# Nanobody substitutions against a bacterial DUF1844 domain-containing protein

The target is a bacterial DUF1844 domain-containing protein: MPGGEPNPGEPPPPTFSSLILSLSTQALFTLGEIAESPDAEPQIDLLAGKQLIDLLGVLQEKTSGNLDAGESELMERILYDLRLRFVEIARRSTARPPEN

The starting nanobody, numbered sequentially along its chain: QVQLVESGGGLVQPGGSLRLSCAASRSGLIIDTMGWYRQAPGKERESVASHDILGSTNYADSVKGRFTISRDNAKNTVYLQMNSLKPEDTAVYYCTTRLSPFVPPSWGQGTQVTVSS

A model of the two together, with the target as the first chain:
């Protein structure tokens, strides 16, 4: 389906929020919370997922004191959400043996 | 891919109002952009309104001043208040979401809005 309402060749300027939302989305893919495409089987990679979450933590530390209120709130929400999801997924992985 | 459920469509007289709702199936998910597109019979799908997680909104020129988009981030629900409806607003209205700016949108199945006497 073509995008009939183009922002004609000028992409939106990147923001700090776009960066952390993109990393958060990648973490969700890596943790199997969403599929990368409609036909893809969700795959869980706990190590890679933790690395992405830790990277967001590094960004929070490096930007401390330099975020506006909206950015700071979004960063906190993203990290809280991803960390909670990680714990739940890790718990399921240890409580439910794989069927191989 | 986030599942979306639209509601609120229907038949209304010119000058009337409708309010559309769209809920993402996962209320705890952080979604960057939620919005509405519409497609009238024989026409291409067009953007109507959008609302990002930081509160920025955009509207098609044809609906400015008549339509208002709002969202409830806690419920991952977006609303479209449509006032002063005209026959040319008749279309199937589709809810859309993007988890982040570079991810393809998810789409609802659409809700019919018909404006006629």

All structures and binding outcomes here are computational predictions, and none has been measured.

## 1. What does Leu54→Ser do in CDR2?

It makes a poorer predicted binder. The binder's Leu54 rests against target Gly70, and with serine the complex cannot be modelled reliably. Glycine leaves an open patch on a helix, which a small polar side chain probably covers less well than leucine.

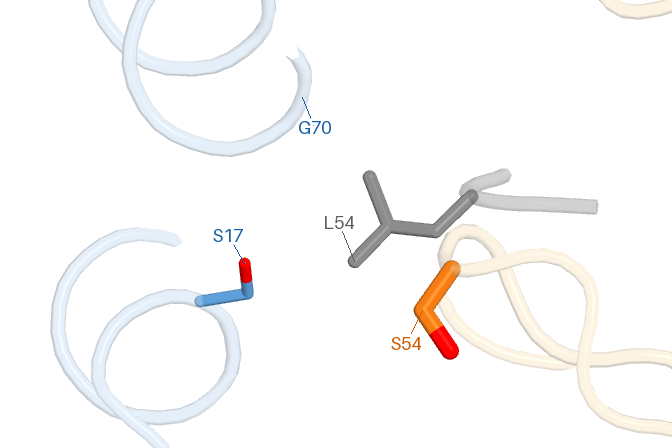
Leu54→Ser near target Ser17 and Gly70, with the old side chain gray, the new one orange and target residues blue. Each close-up shows one of several predicted models, with close polar atoms joined by dashes; only those that persist from model to model count as bonds in the text.

## 2. How does Ser100→Ile/Val103→Gly fare in CDR3?

The variant is a far poorer predicted binder, with no dependable placement on the target. Ser100 originally fits against target Leu21 and Ser22, and Val103 against Thr25. Isoleucine may crowd the first site while glycine empties the second, but their effects cannot be separated.

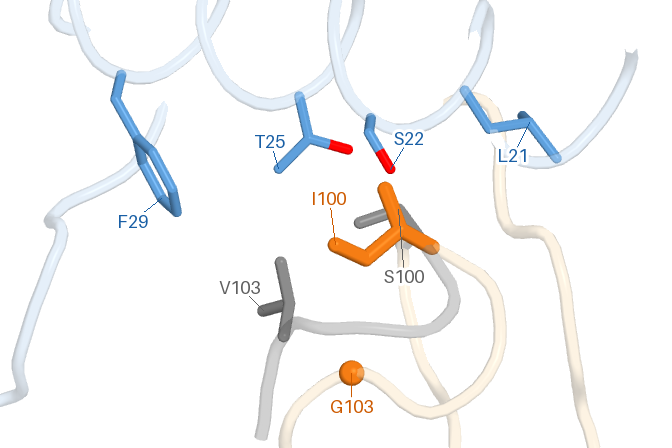
Ser100→Ile/Val103→Gly laid onto the earlier design's pose, with target Leu21, Ser22, Thr25 and Phe29.

## 3. What happens with Leu99→Arg?

The result is a far poorer predicted binder. Leu99 in CDR3 lies on target Thr25, while the arginine variant finds no convincing pose. A long, charged side chain seems ill-suited to a spot where leucine provides close nonpolar contact.

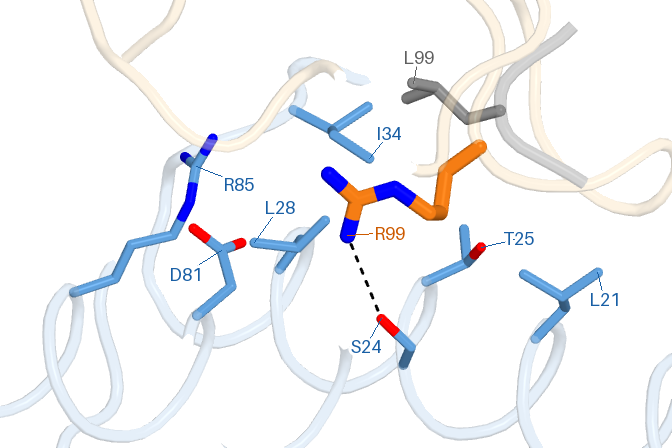
Leu99→Arg with target residues including Leu21, Thr25 and Leu28.

## 4. What comes of Asp32→Glu in CDR1?

Predicted binding is about the same. Either acid lies against target Leu21, so the extra length finds no new partner. The pose shifts, giving the binder's Gln1 a backbone hydrogen bond with target Ala35 and contact with Pro38, but the starting design remains the current lead.

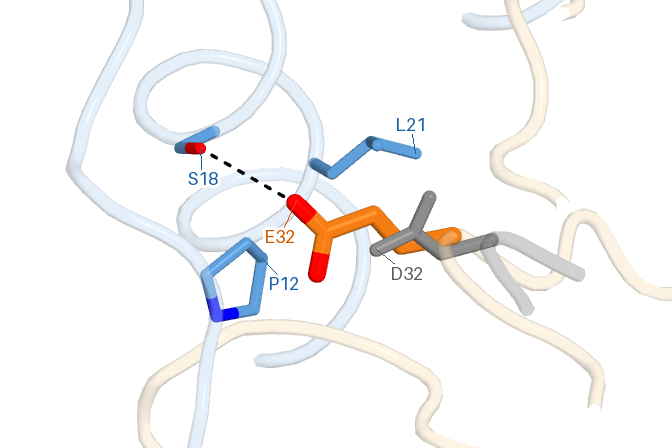
Asp32→Glu with target Pro12, Ser18 and Leu21.

## 5. What is the effect of Ser100→Arg/Pro101→Ala?

This pair gives a poorer predicted binder whose position is uncertain. In the current lead, Ser100 meets target Leu21 and Ser22, and Pro101 meets Ser18. Arginine may be too bulky so near the helix, though losing proline's ring could also contribute.

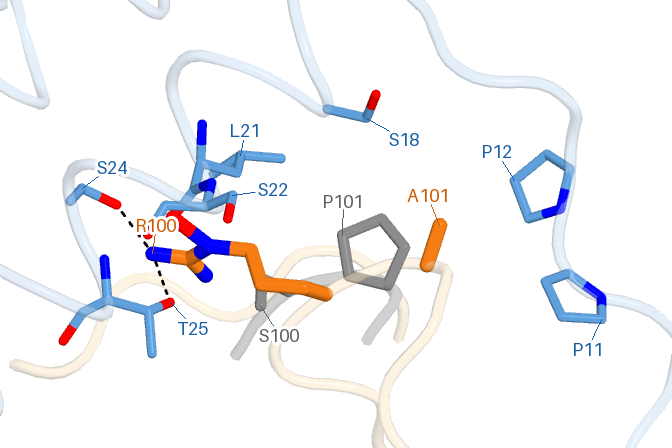
Ser100→Arg/Pro101→Ala with target residues including Ser18, Leu21 and Ser22.

## 6. What does Phe102→Ile change?

It is neither a better nor a poorer predicted binder, and is not kept. Phe102 in CDR3 only grazes target Ser22, whereas isoleucine settles against it. The closer contact brings no evident benefit, suggesting that this position does not need an aromatic ring.

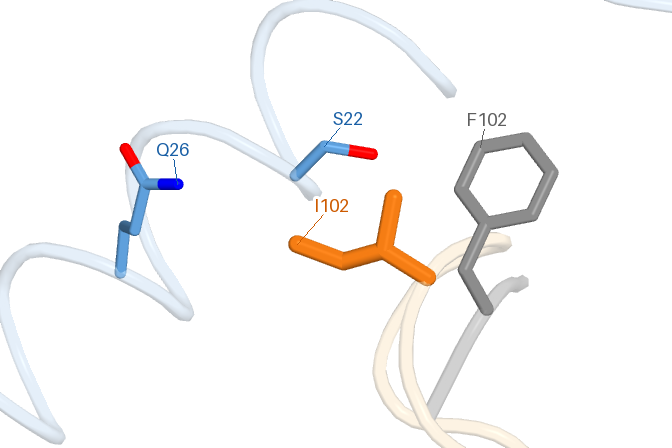
Phe102→Ile with target Ser22 and Gln26.

## 7. How does Leu54→Phe/Ser100→Arg compare?

It is a poorer predicted binder. No trustworthy complex emerges to show what replaces Leu54 against target Gly70, or Ser100 against Leu21 and Ser22. Both variants carrying Arg100 fall behind, which casts suspicion on it, but each has a second substitution.

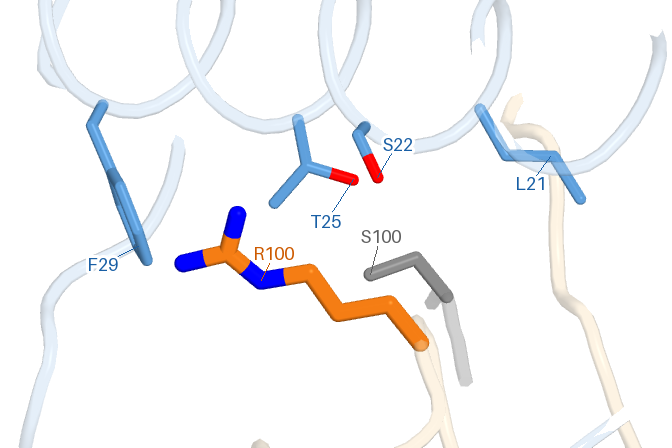
Ser100→Arg with target Leu21, Ser22, Thr25 and Phe29.

## 8. What follows from Gly28→Trp/Asp52→Gln?

The variant is a better predicted binder and becomes the current lead. In CDR1, Gly28 hardly reaches target Asp81 and Arg85, while tryptophan lies against Leu28 and Arg85. Its broad ring suits both leucine and arginine's long stem. In CDR2, Asp52 has no steady partner, while glutamine brushes target Thr15 and Ser18.

The pose also moves. The binder's Ile30 adds target Leu21 and Leu74, and Gln1 forms a backbone hydrogen bond with Ala35. The binder's Arg26 loses its salt bridge to Glu33 but escapes the like charge of Arg85. Added nonpolar contact plausibly explains the gain, though neither substitution is tested alone.

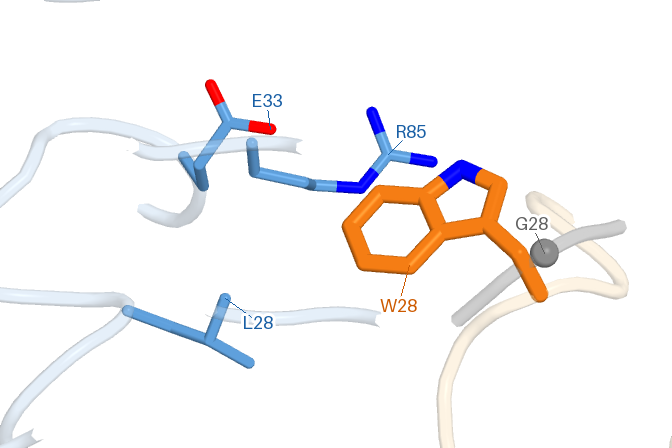
Gly28→Trp with target Leu28, Glu33 and Arg85.

## 9. What does Pro101→Ser do?

Predicted binding holds about level, and the current lead stays. Proline sits against target Ser18, while serine only skims Ser18 and Ser22. Neither proline's rigidity nor its modest contact appears essential.

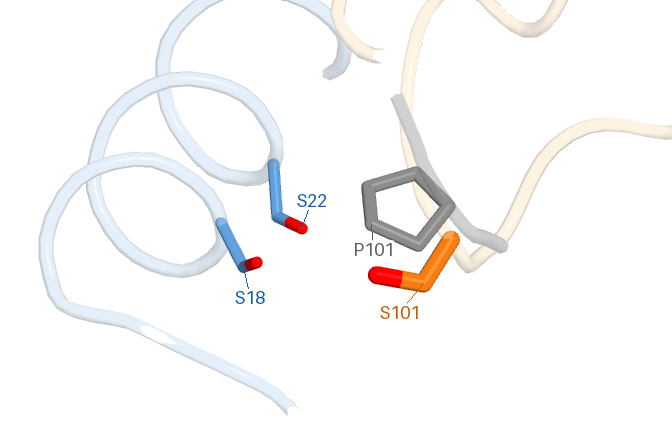
Pro101→Ser with target Ser18 and Ser22.

## 10. How does Trp28→Leu/Ile30→Thr fare?

A far poorer predicted binder results, without a reliable pose. In the current lead, Trp28 covers target Leu28 and Arg85, and Ile30 nestles among Leu21, Leu74, Arg77 and Ile78. Shrinking one side chain and making the other polar probably undermines CDR1's hydrophobic contact, though either could dominate.

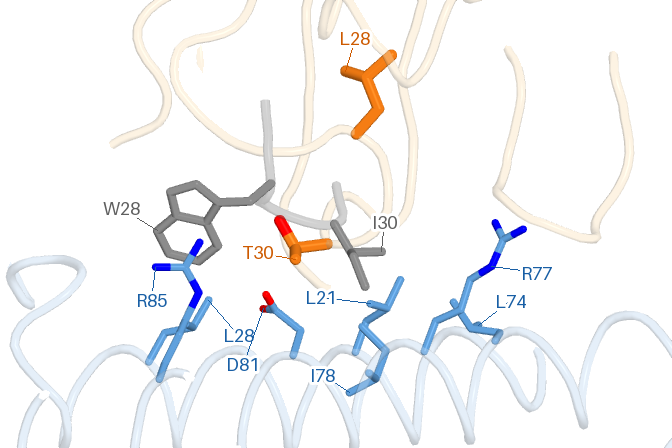
Trp28→Leu/Ile30→Thr with target residues including Leu21, Leu28, Leu74, Ile78 and Arg85.

## 11. What happens with Leu54→Val/Phe102→Trp?

The pair makes a poorer predicted binder. Leu54 spans target Gly70, Glu71 and Leu74, and the shorter valine misses Glu71. Trp102 keeps phenylalanine's contact with Ser22 and adds Ser18. Elsewhere, the binder's Ile30 loses Leu74, and Gln1 loses its hydrogen bond to Ala35. These losses may outweigh the added contact, but cannot be assigned to either substitution.

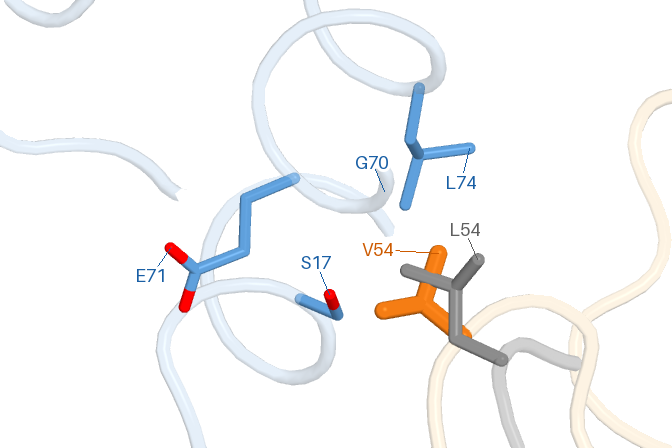
Leu54→Val with target Ser17, Gly70, Glu71 and Leu74.

## 12. What comes of Ile53→Leu/Leu54→Ile?

The swap yields a far poorer predicted binder that cannot be placed with confidence. Beforehand, Ile53 lightly touches target Ser17, Leu21 and Leu74, while Leu54 lies on Gly70, Glu71 and Leu74. The composition is unchanged, so where these CDR2 side chains branch probably matters.

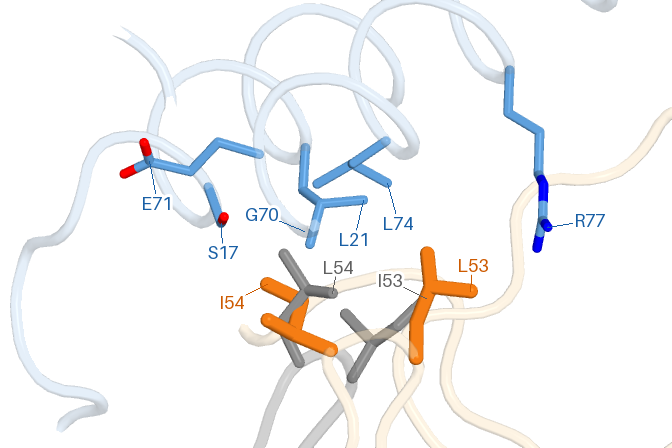
Ile53→Leu/Leu54→Ile with target residues including Leu21, Gly70, Glu71 and Leu74.

## 13. What is the effect of Arg26→Tyr/Asp32→Glu?

This is a better predicted binder, and it becomes the current lead. Arg26 hydrogen-bonds to the backbone of target Glu33, whereas tyrosine sets its ring against nonpolar Ile34. Glu32 keeps aspartate's contact with Leu21 and also reaches Ser18, forming a hydrogen bond with it.

Asp32→Glu alone makes little difference in variant 4, but the surrounding design has since changed, so either substitution or both may be responsible.

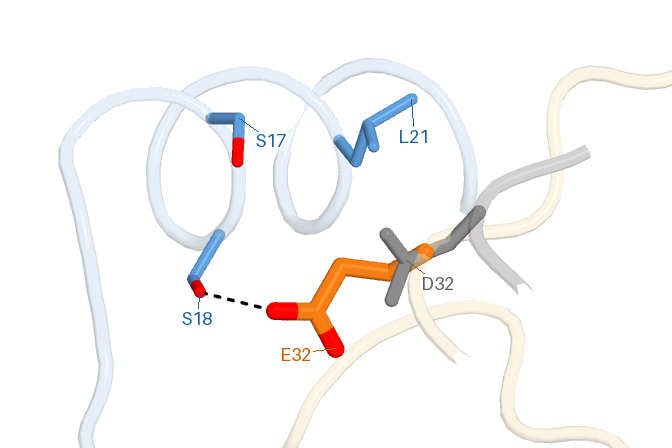
Asp32→Glu with target Ser17, Ser18 and Leu21.

## 14. What does Arg98→Ile change?

Predicted binding is essentially unchanged, and the substitution is not kept. Neither side chain at this CDR3 position makes lasting contact with the target. Target Leu74 merely trades the binder's Ile30 for Ile53.

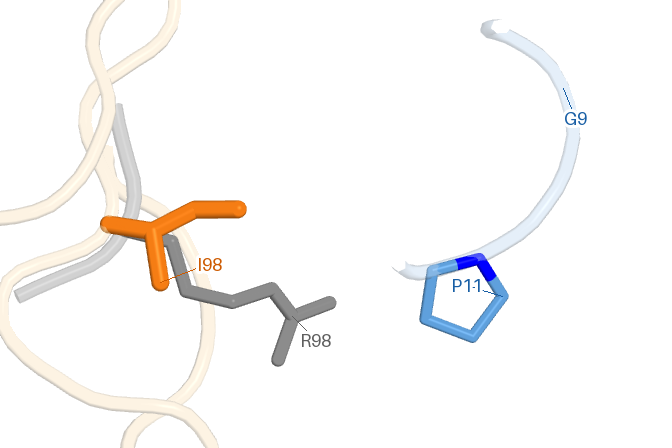
Arg98→Ile with target Gly9 and Pro11.

## 15. How does Pro101→Leu compare?

Leucine makes a better predicted binder, which takes over as the current lead. It retains proline's contact with target Ser18 and extends to Pro12 and Pro14 in the neighbouring loop. Since serine here changes little, the gain probably comes from covering those nonpolar rings rather than from removing proline.

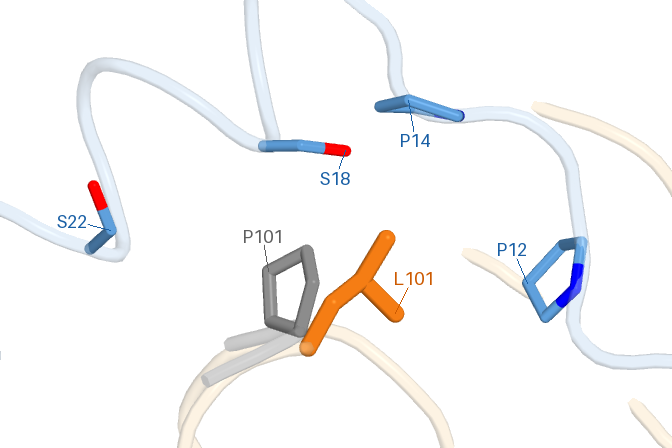
Pro101→Leu with target Pro12, Pro14, Ser18 and Ser22.

## 16. What follows from Leu29→Arg/Val103→Ala?

The variant is a far poorer predicted binder. The binder's Leu29 rests on target Ile34 and its Val103 on target Phe29, but neither replacement holds a steady contact. Arginine's charge and alanine's small size probably suit these hydrophobic partners badly.

The pose shifts, and the binder's Tyr26 loses Ile34, Ile30 loses Leu74, and Gln52 loses Pro12. New contacts from Trp28 to target Asp81 and Leu82, and a hydrogen bond involving backbone between Ser27 and target Arg85, do not compensate.

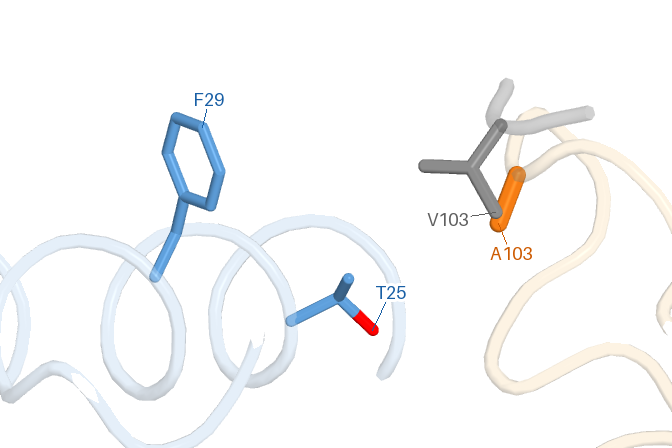
Val103→Ala with target Thr25 and Phe29.

## Which design comes out best?

Variant 15 does, carrying Arg26→Tyr/Gly28→Trp/Asp32→Glu/Asp52→Gln/Pro101→Leu. It is a far better predicted binder than the starting nanobody, and its interface is modelled with confidence.

Its sequence is: QVQLVESGGGLVQPGGSLRLSCAASYSWLIIETMGWYRQAPGKERESVASHQILGSTNYADSVKGRFTISRDNAKNTVYLQMNSLKPEDTAVYYCTTRLSLFVPPSWGQGTQVTVSS

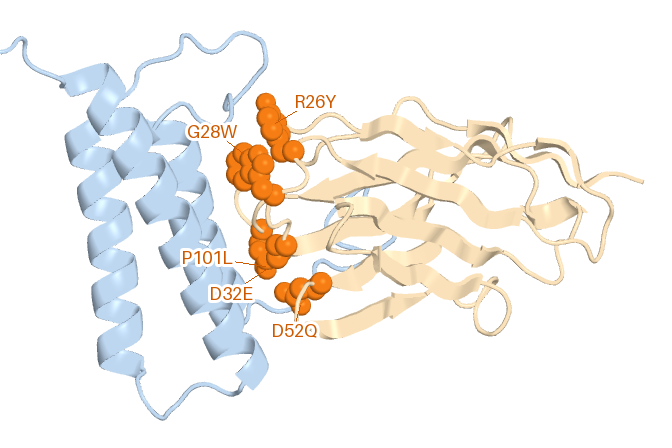
The final complex, with the target pale blue, the binder pale orange and side chains that differ from the start as orange spheres.

## What does this target want from a binder?

The predictions favor well-fitted hydrophobic side chains across the target's helices and adjoining loops. In CDR1, that means Trp28 on target Leu28 and Arg85, Ile30 among Leu21, Leu74, Arg77 and Ile78, and Tyr26 and Leu29 on Ile34. In CDR2, they favor leucine at position 54, over Gly70, Glu71 and Leu74. In CDR3, they favor Leu99 on target Thr25 and Phe29, a small Ser100 against Ser22, Leu101 reaching Pro12 and Pro14, and Val103 on Phe29.

Polar side chains fit around target Ser18, which hydrogen-bonds to the binder's Glu32 and Gln52, and Gln52 also bonds to the backbone of target Pro13. Binder positions 98 and 102 each tolerate isoleucine.

The predictions disfavor serine at binder position 54 and arginine at 99. With less certainty, because these come in pairs, they also disfavor arginine at 29, bulk at 100, reshaping 53 and 54, and smaller side chains at 28, 30 or 103.